Client: The target is a DUF1934 domain-containing protein from Mycoplasmatota, possibly a single domain of it.

Target sequence: MKIKFLSVSLQNEEEKKIEFTSELERSYENGFDVLFFKEPTKGIPNQIEIKEGRINIFAGPTTLMMKSNQWSENPFELDLEGKITSITLYTFLKYLDYDNEKQIYKFGYDLSYSPNNKDLIGQFNVTLEIE

Starting minibinder sequence: DEIIKLFLQYLVGIQFGGPLTEEEFEELIEEFKEKIKKIKEENGDEDADEIEKILVRALRRLYKSYYNFTEEDFLEAIKERQ

Structure prediction before any mutation:
Amino acid sequence: MKIKFLSVSLQNEEEKKIEFTSELERSYENGFDVLFFKEPTKGIPNQIEIKEGRINIFAGPTTLMMKSNQWSENPFELDLEGKITSITLYTFLKYLDYDNEKQIYKFGYDLSYSPNNKDLIGQFNVTLEIE
Amino acid sequence: DEIIKLFLQYLVGIQFGGPLTEEEFEELIEEFKEKIKKIKEENGDEDADEIEKILVRALRRLYKSYYNFTEEDFLEAIKERQ
């Protein structure tokens, strides 16, 4: 089983595209469609968990949790010269579409410094094709 | 403030921007330094050199964390979130 990952993001008015194909391990846990795969260049583990109105993304040491049509808090810890500093970033899941016949997910989310769209860090549009 | 916002932009780009080769990462670091240099010139802030070094080291540690992050660490992080 394979997954084709495509992410198109807009950060600082610059567009970035990430695209790869990897081996997929798929399961269903607690109502989530659980998609585990490794980024092929470095073998970094990734897990994307999807259910109606919710997506959790685990990419190496990074975790993002998001909910449809609302801002969600995502705390991050930073080690600045031995001092652990916490910052909170905010996600907003704008859409989540699933084509069951083609096995394609499409979703888009915003990432922000605040729980509103006035301090956007980036906008992300992701396509997952399961083969 | 302006420097911190810039740092968060680069942090997010490294953390959520997908895989980077070592060469691509070093290009991002040089770009970050050039932007800090512009902010420093506009504001005349001599402390910007020390802040730059601290923030560059933090970005390097973030990038290196992907090399040291095991599948066992990953599974533990998932359990903590659920």

Consultant: No binder here has been made or tested; all structures and binding effects are predicted.

Client: For the first trial, please tell me whether substituting the binder's leucine 8 to isoleucine and glutamate 80 to lysine tends to improve or spoil binding.

Consultant: It tends to improve predicted binding. In the binder's first helix, Leu8 rests against the target's Tyr113, while Ile8 also reaches the target's Ile87 and Leu89. Position 80 makes no lasting contact either way, so a snugger hydrophobic fit at 8 is the likelier cause. Both substitutions enter the parent sequence, the best design so far.

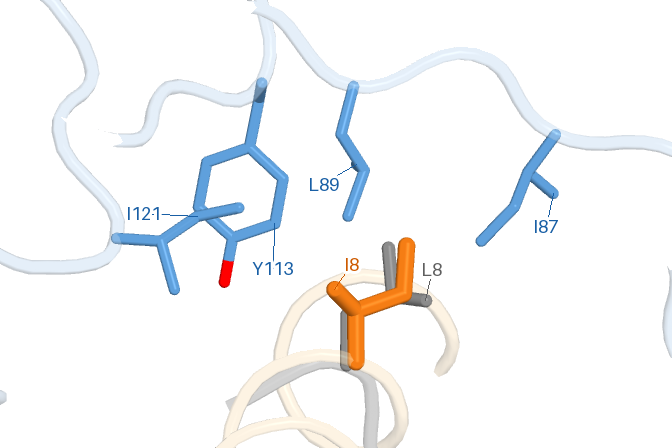
Leucine 8 to isoleucine near the target's Ile87, Leu89 and Tyr113, with the old side chain gray, the new one orange and target residues blue. Here and below, any dashes link polar atoms that lie close in one sampled model; the text follows the consensus of the predictions, so the two can differ.

Client: Are tyrosine 67 to glutamate and phenylalanine 69 to histidine expected to increase affinity?

Consultant: No; a decrease is expected, so the parent sequence stays. Glu67, in the third helix, trades a hydrogen bond to the target's Lys42 for a salt bridge. His69, in the following loop, keeps phenylalanine's contacts with the target's Pro45, Gly60 and Pro61, but a polar ring may suit that nonpolar surface less well.

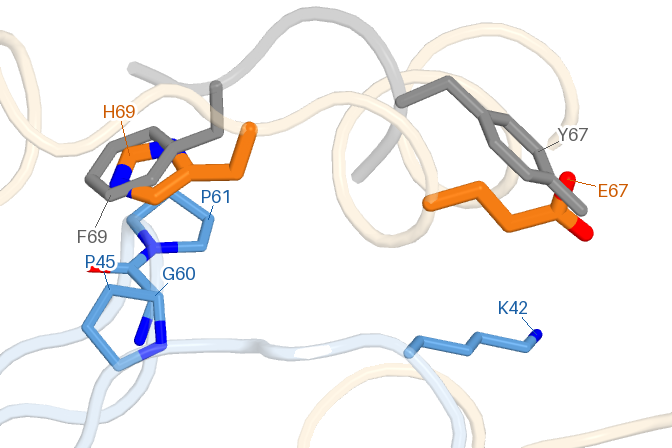
Tyrosine 67 to glutamate and phenylalanine 69 to histidine, with the target's Lys42, Pro45, Gly60 and Pro61.

Client: What happens to binding with lysine 33 to arginine and tyrosine 66 to valine?

Consultant: It likely stays put, and neither is kept. Position 33, in the second helix, has no stable target contact. Val66 retains tyrosine's contact with the target's Pro61 but loses the target's Ile44, suggesting that the large ring is dispensable.

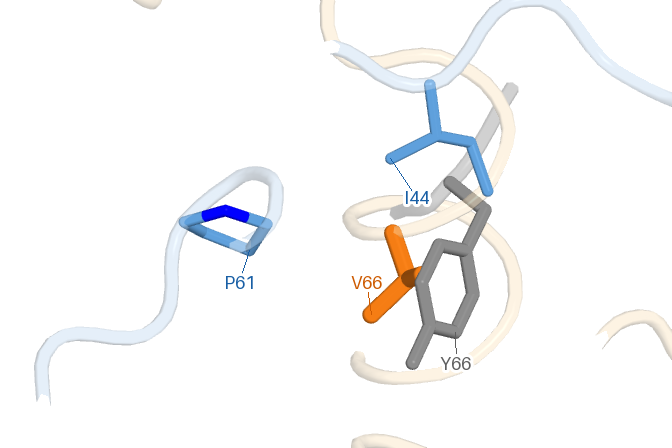
Tyrosine 66 to valine beside the target's Ile44 and Pro61.

Client: Do phenylalanine 7 to methionine, isoleucine 54 to phenylalanine and arginine 57 to glutamate tend to improve or spoil binding?

Consultant: They tend to spoil it in the prediction, and are dropped. Phe7 lies against the target's Leu78, whereas Met7 only grazes the target's Leu80. In the third helix, Phe54 adds contact with that same Leu80, but Glu57 gives up arginine's salt bridge to the target's Glu81. Either loss could contribute.

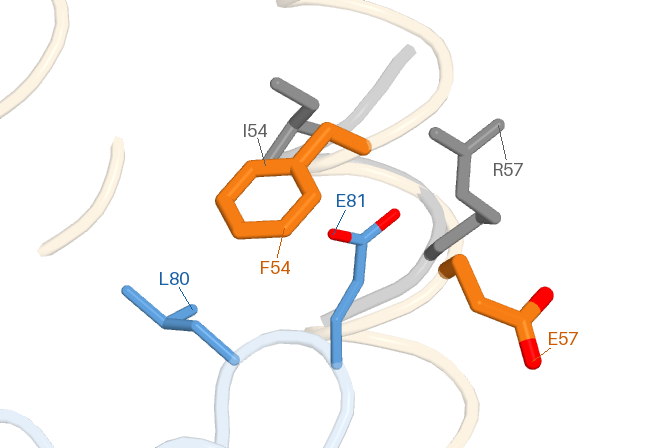
Isoleucine 54 to phenylalanine and arginine 57 to glutamate, with the target's Leu80 and Glu81.

Client: Should phenylalanine 7 to isoleucine and glutamine 82 to histidine increase affinity?

Consultant: No; a large decrease is expected, and both are discarded. Ile7 merely brushes the target's Leu78, which phenylalanine covers. At the binder's tail, His82 gains a hydrogen bond to the target's Glu49, while the binder's Arg81 loses its salt bridge there. These contacts don't fully explain so large a drop.

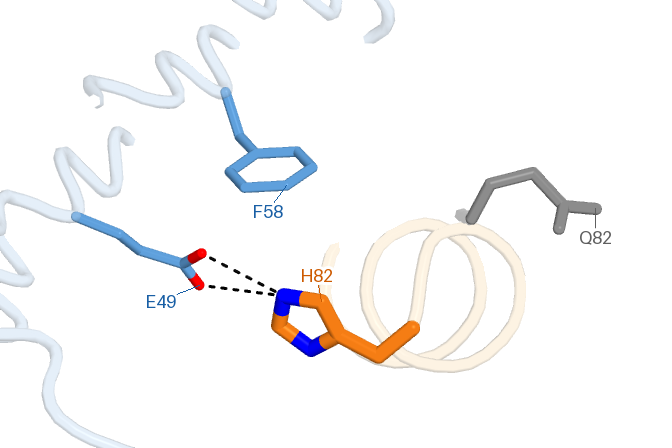
Glutamine 82 to histidine near the target's Glu49 and Phe58, with the old binder laid onto the new pose.

Client: How does binding respond to proline 19 to aspartate, arginine 57 to asparagine and glutamate 71 to proline?

Consultant: It likely stays level, so the parent sequence stands. Asp19, in the loop after the first helix, adds hydrogen bonds to the target's Thr41 and the backbone of its Lys42, but puts a negative charge near its Glu39. Asn57 loses the bridge to the target's Glu81, and Pro71 a faint contact with its Lys38. Gains and losses may cancel, or each may matter little.

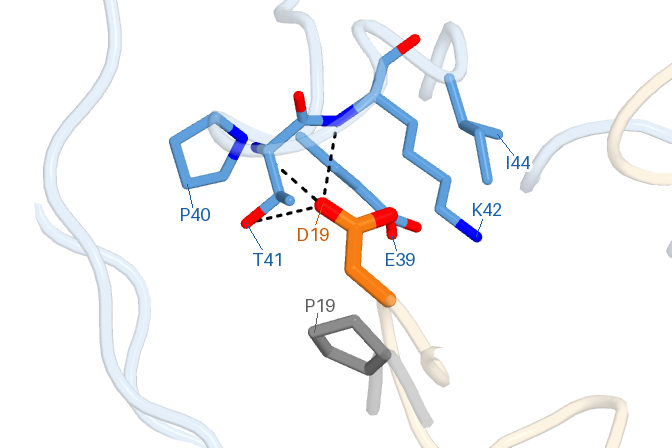
Proline 19 to aspartate beside the target's Glu39, Thr41 and Lys42.

Client: Would isoleucine 8 to lysine, glutamine 9 to phenylalanine and arginine 57 to lysine improve or spoil binding?

Consultant: They are predicted to spoil it, and are set aside. Lys8 abandons the target's Ile87 and Leu89 and hardly reaches its Tyr113; a charged side chain plausibly fits that hydrophobic patch poorly. Phe9 leans on the target's Asn12, and the backbone hydrogen bond to its Gln11 disappears. Lys57, though positive, does not keep arginine's salt bridge.

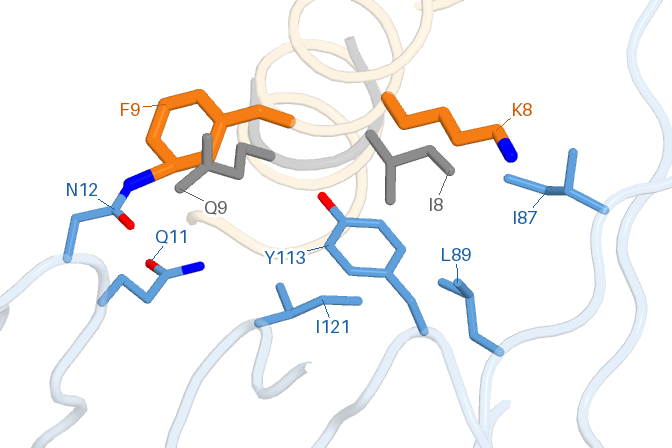
Isoleucine 8 to lysine and glutamine 9 to phenylalanine, with the target's Gln11, Asn12, Ile87, Leu89 and Tyr113.

Client: Is higher affinity expected from phenylalanine 7 to glutamine, isoleucine 8 to phenylalanine and proline 19 to lysine?

Consultant: No; a steep decrease is expected, and none is kept. The binder has no reliable placement, so its new contacts are unknown. The original residues touch the target's Leu78, the patch around its Ile87, and its Glu39 and Thr41, respectively. Polarity at 7 or bulk at 8 might unseat the first helix.

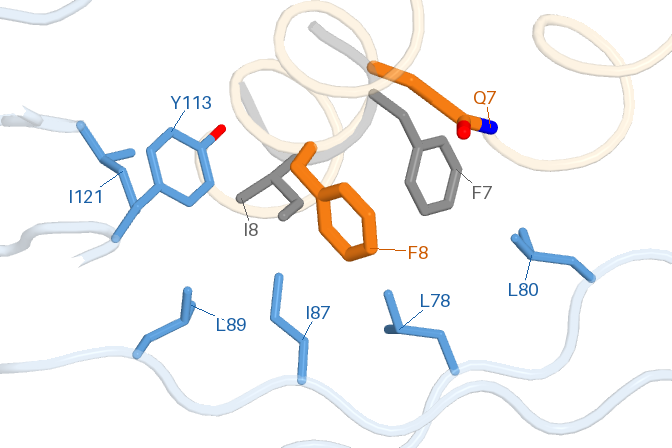
Phenylalanine 7 to glutamine and isoleucine 8 to phenylalanine, with the target's Leu78, Ile87, Leu89 and Tyr113.

Client: What happens to binding with phenylalanine 7 to isoleucine, valine 12 to alanine and phenylalanine 74 to tyrosine?

Consultant: It likely falls sharply, so the parent sequence remains. The bound arrangement is again too uncertain to read. Val12 normally meets the target's Leu111 and Ile121, and Phe74, in the fourth helix, nestles among its Phe36, Pro45 and Phe58. Alanine may leave a gap and tyrosine's hydroxyl may not fit, but Ile7 also appears in the earlier large drop.

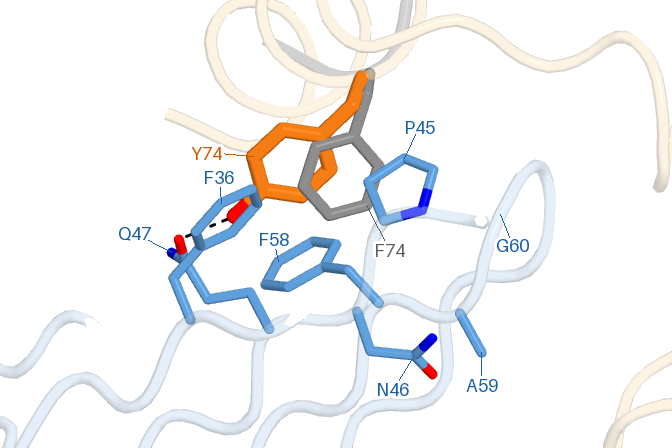
Phenylalanine 74 to tyrosine among the target's Phe36, Pro45, Gln47 and Phe58.

Client: Please tell me whether glycine 13 to glutamate and glycine 18 to alanine tend to help or harm binding.

Consultant: They tend to help predicted binding, and both join the parent sequence. The glycines scarcely touch the target. Glu13 forms a salt bridge with the target's Lys16, despite its Glu14 nearby, and Ala18 settles against the target's Ile18. Replacing flexible glycines may also steady the first helix and adjoining loop.

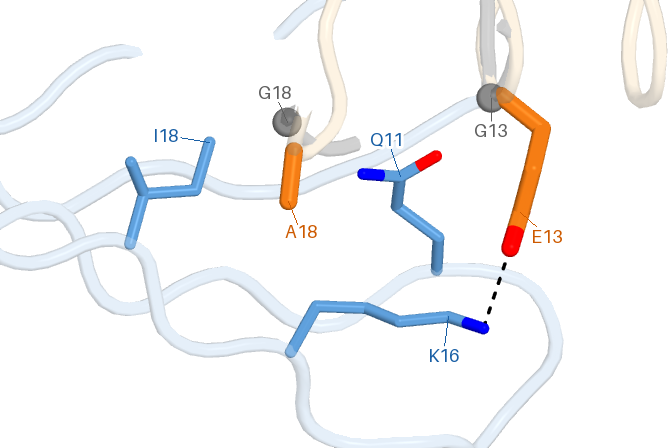
Glycine 13 to glutamate and glycine 18 to alanine, with the target's Gln11, Lys16 and Ile18.

Client: Are leucine 11 to tryptophan and arginine 61 to methionine expected to raise affinity?

Consultant: No; a decrease is expected, and they are dropped. Trp11 extends beyond the target's Leu78 to its Phe76 and Ile87, but the binder's Phe7 and Ile8 lose contacts, perhaps through crowding. Met61 still touches the target's Asp79, but cannot supply arginine's hydrogen bond to that residue's backbone or its salt bridge to the target's Glu81.

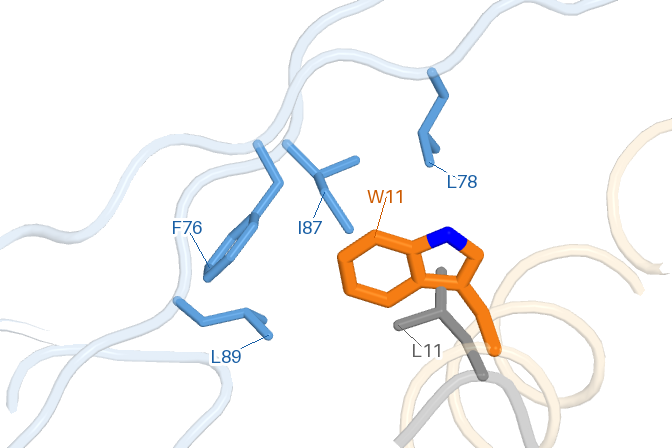
Leucine 11 to tryptophan beside the target's Phe76, Leu78 and Ile87.

Client: What becomes of binding with phenylalanine 7 to histidine, arginine 57 to histidine and isoleucine 78 to tryptophan?

Consultant: It likely goes down, leaving the parent sequence unchanged. His7 loses the target's Leu78, and His57 the bridge to its Glu81. In the fourth helix, Trp78 leaves the target's Gln47 and Phe58 for its Glu29 and Glu49. The recurring loss at position 7 is a suspect, though not isolated.

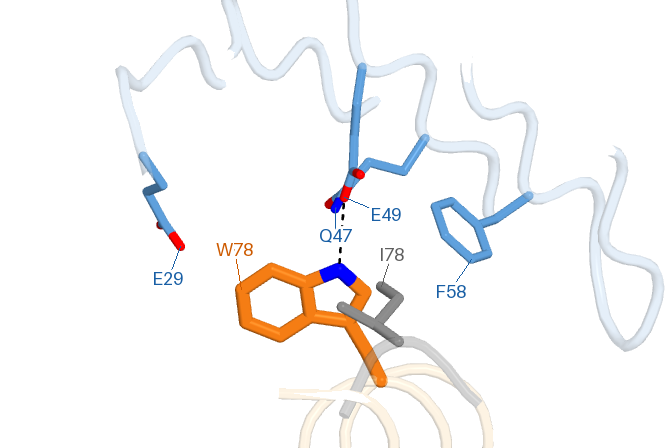
Isoleucine 78 to tryptophan near the target's Glu29, Gln47, Glu49 and Phe58.

Client: Do isoleucine 8 to leucine, isoleucine 54 to alanine and phenylalanine 69 to leucine tend to improve or spoil binding?

Consultant: They tend to spoil modelled binding, and none is retained. Leu8 loses the target's Leu89, consistent with isoleucine fitting better. Ala54 still touches the target's Glu81, and Leu69 its Gly60 and Pro61, though these smaller side chains may bury less surface.

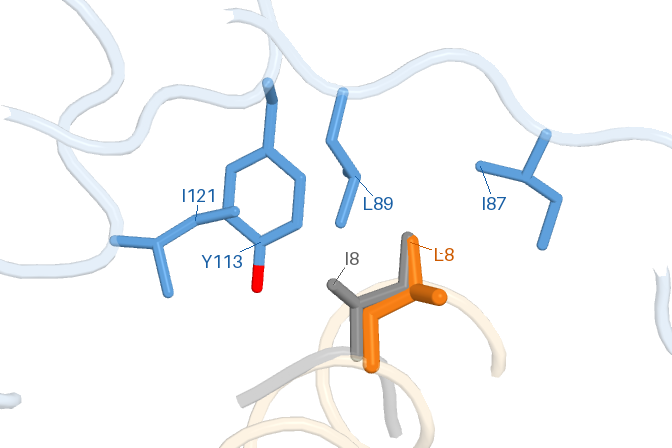
Isoleucine 8 to leucine near the target's Ile87, Leu89 and Tyr113.

Client: Should affinity increase with glutamine 15 to leucine, phenylalanine 16 to leucine and isoleucine 78 to lysine?

Consultant: Yes, an increase is expected, and all three enter the parent sequence. Leu15 rests on the target's Thr62, which glutamine only skims. Leu16 keeps the target's Leu64 and Phe124 but touches less than phenylalanine does. Lys78 exchanges packing against the target's Gln47 and Phe58 for a salt bridge with its Glu29. That charge pairing and the closer fit at 15 may outweigh the lost contacts.

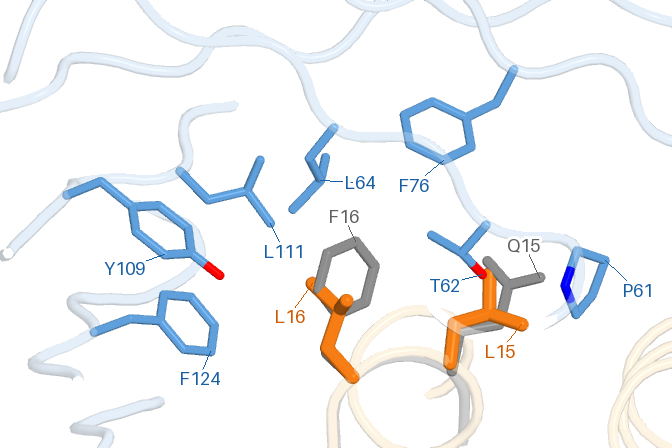
Glutamine 15 to leucine and phenylalanine 16 to leucine, with the target's Thr62, Leu64, Phe76 and Phe124.

Client: What happens to binding with glutamate 30 to alanine, isoleucine 36 to alanine and phenylalanine 69 to methionine?

Consultant: It likely goes down, so these are discarded. Met69 keeps the target's Gly60 and Pro61 but loses its Pro45, perhaps because a flat ring spans the prolines better. Positions 30 and 36 make no lasting target contact, although trimming them could affect the binder's own fold.

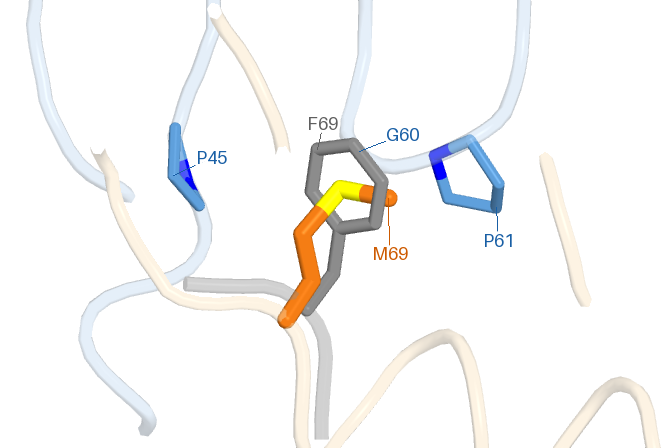
Phenylalanine 69 to methionine beside the target's Pro45, Gly60 and Pro61.

Client: Would phenylalanine 7 to tyrosine and alanine 77 to tyrosine improve or spoil binding?

Consultant: They are predicted to spoil it badly, and are dropped. Tyr7 touches the target's Leu78 and Leu80. Tyr77, where alanine has no stable contact, hydrogen-bonds to the target's Thr63 and the backbone of its Pro61. The binder's Gln9 and Leu11 lose contacts, so added bulk may shift the first helix, but the contacts leave the drop's size unexplained.

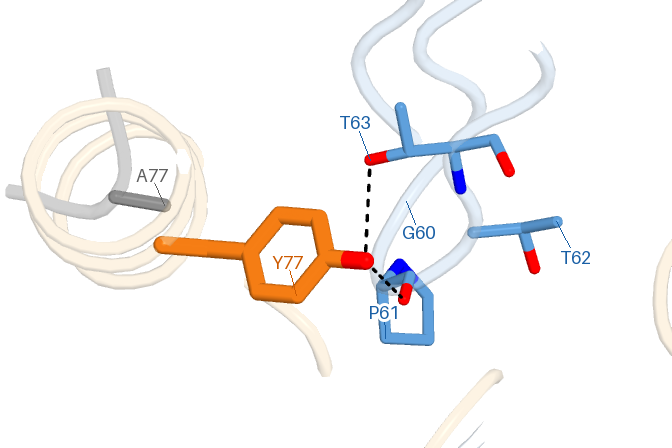
Alanine 77 to tyrosine against the target's Pro61, Thr62 and Thr63.

Client: Are leucine 11 to alanine and phenylalanine 74 to glutamate expected to increase affinity?

Consultant: No; a decrease is expected, and the parent sequence holds. Ala11 no longer reaches the target's Leu78. Glu74 retains the target's Pro45 but loses its Phe36, Gln47 and Phe58. Both remove hydrophobic packing, which probably accounts for the result.

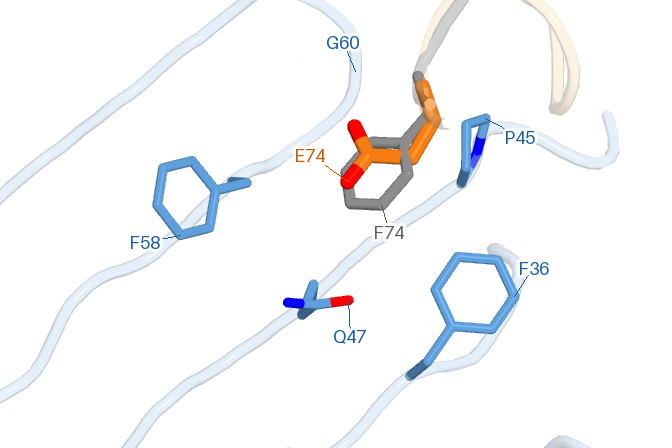
Phenylalanine 74 to glutamate among the target's Phe36, Pro45, Gln47 and Phe58.

Client: How does binding fare with glutamine 9 to arginine, tyrosine 66 to valine and tyrosine 67 to isoleucine?

Consultant: It likely goes up, and all three are kept. Arg9 leans on and hydrogen-bonds to the target's Asn12, replacing bonds to its Gln11 and Tyr113. Val66 keeps only the target's Pro61, and Ile67 leaves its Lys42 and just grazes its Ile44. Meanwhile the binder's Ala18 and Pro19 gain contacts, perhaps because the smaller residues let their loop settle. Val66 brings no gain in its earlier pairing, so the other substitutions or the combination may be responsible.

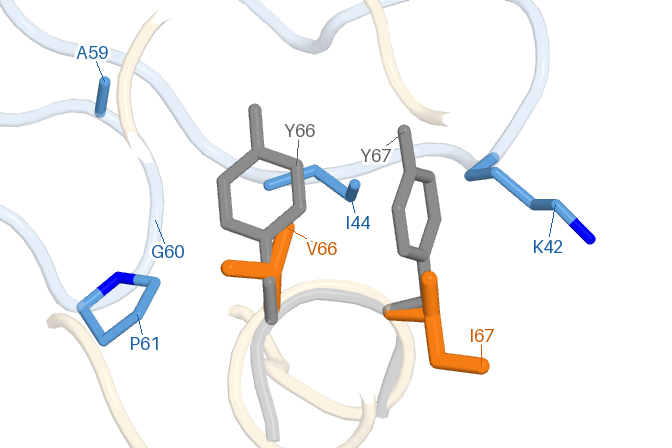
Tyrosine 66 to valine and tyrosine 67 to isoleucine, with the target's Lys42, Ile44 and Pro61.

Client: Which design is best overall?

Consultant: This last one, which has a confidently modelled interface and is predicted to bind far better than the start.

Final sequence: DEIIKLFIRYLVEILLGAPLTEEEFEELIEEFKEKIKKIKEENGDEDADEIEKILVRALRRLYKSVINFTEEDFLEAKKKRQ

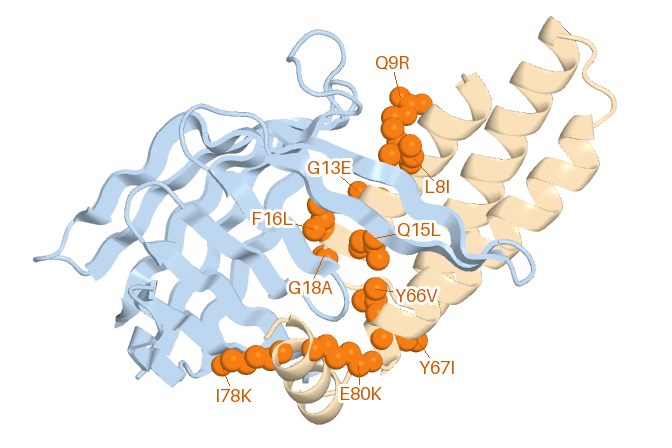
The final complex, with the target pale blue, the binder pale orange and side chains that differ from the start as orange spheres.

Client: What does this target want from a binder?

Consultant: The predictions favor a close hydrophobic fit along the binder's first helix: Phe7 and Leu11 on the target's Leu78, Ile8 among its Ile87, Leu89 and Tyr113, Val12 on its Leu111 and Ile121, and leucines 15 and 16 around its Thr62. They also favor phenylalanine at binder position 69, over the target's prolines, and at 74, between its Phe36 and Phe58.

Around these, the favored design pairs the binder's Glu13 with the target's Lys16, Lys78 with the target's Glu29, Arg9 with the target's Asn12, and Arg61 with the backbone of the target's Asp79. Binder positions 66 and 67 do not need aromatic rings.

The predictions discourage replacing the binder's Phe7, Phe69 or Phe74, putting charge at 8 or 74, and adding bulk at 8, 11 or 77, even when it brings new contacts. Because every trial combines substitutions, these individual preferences remain inferences.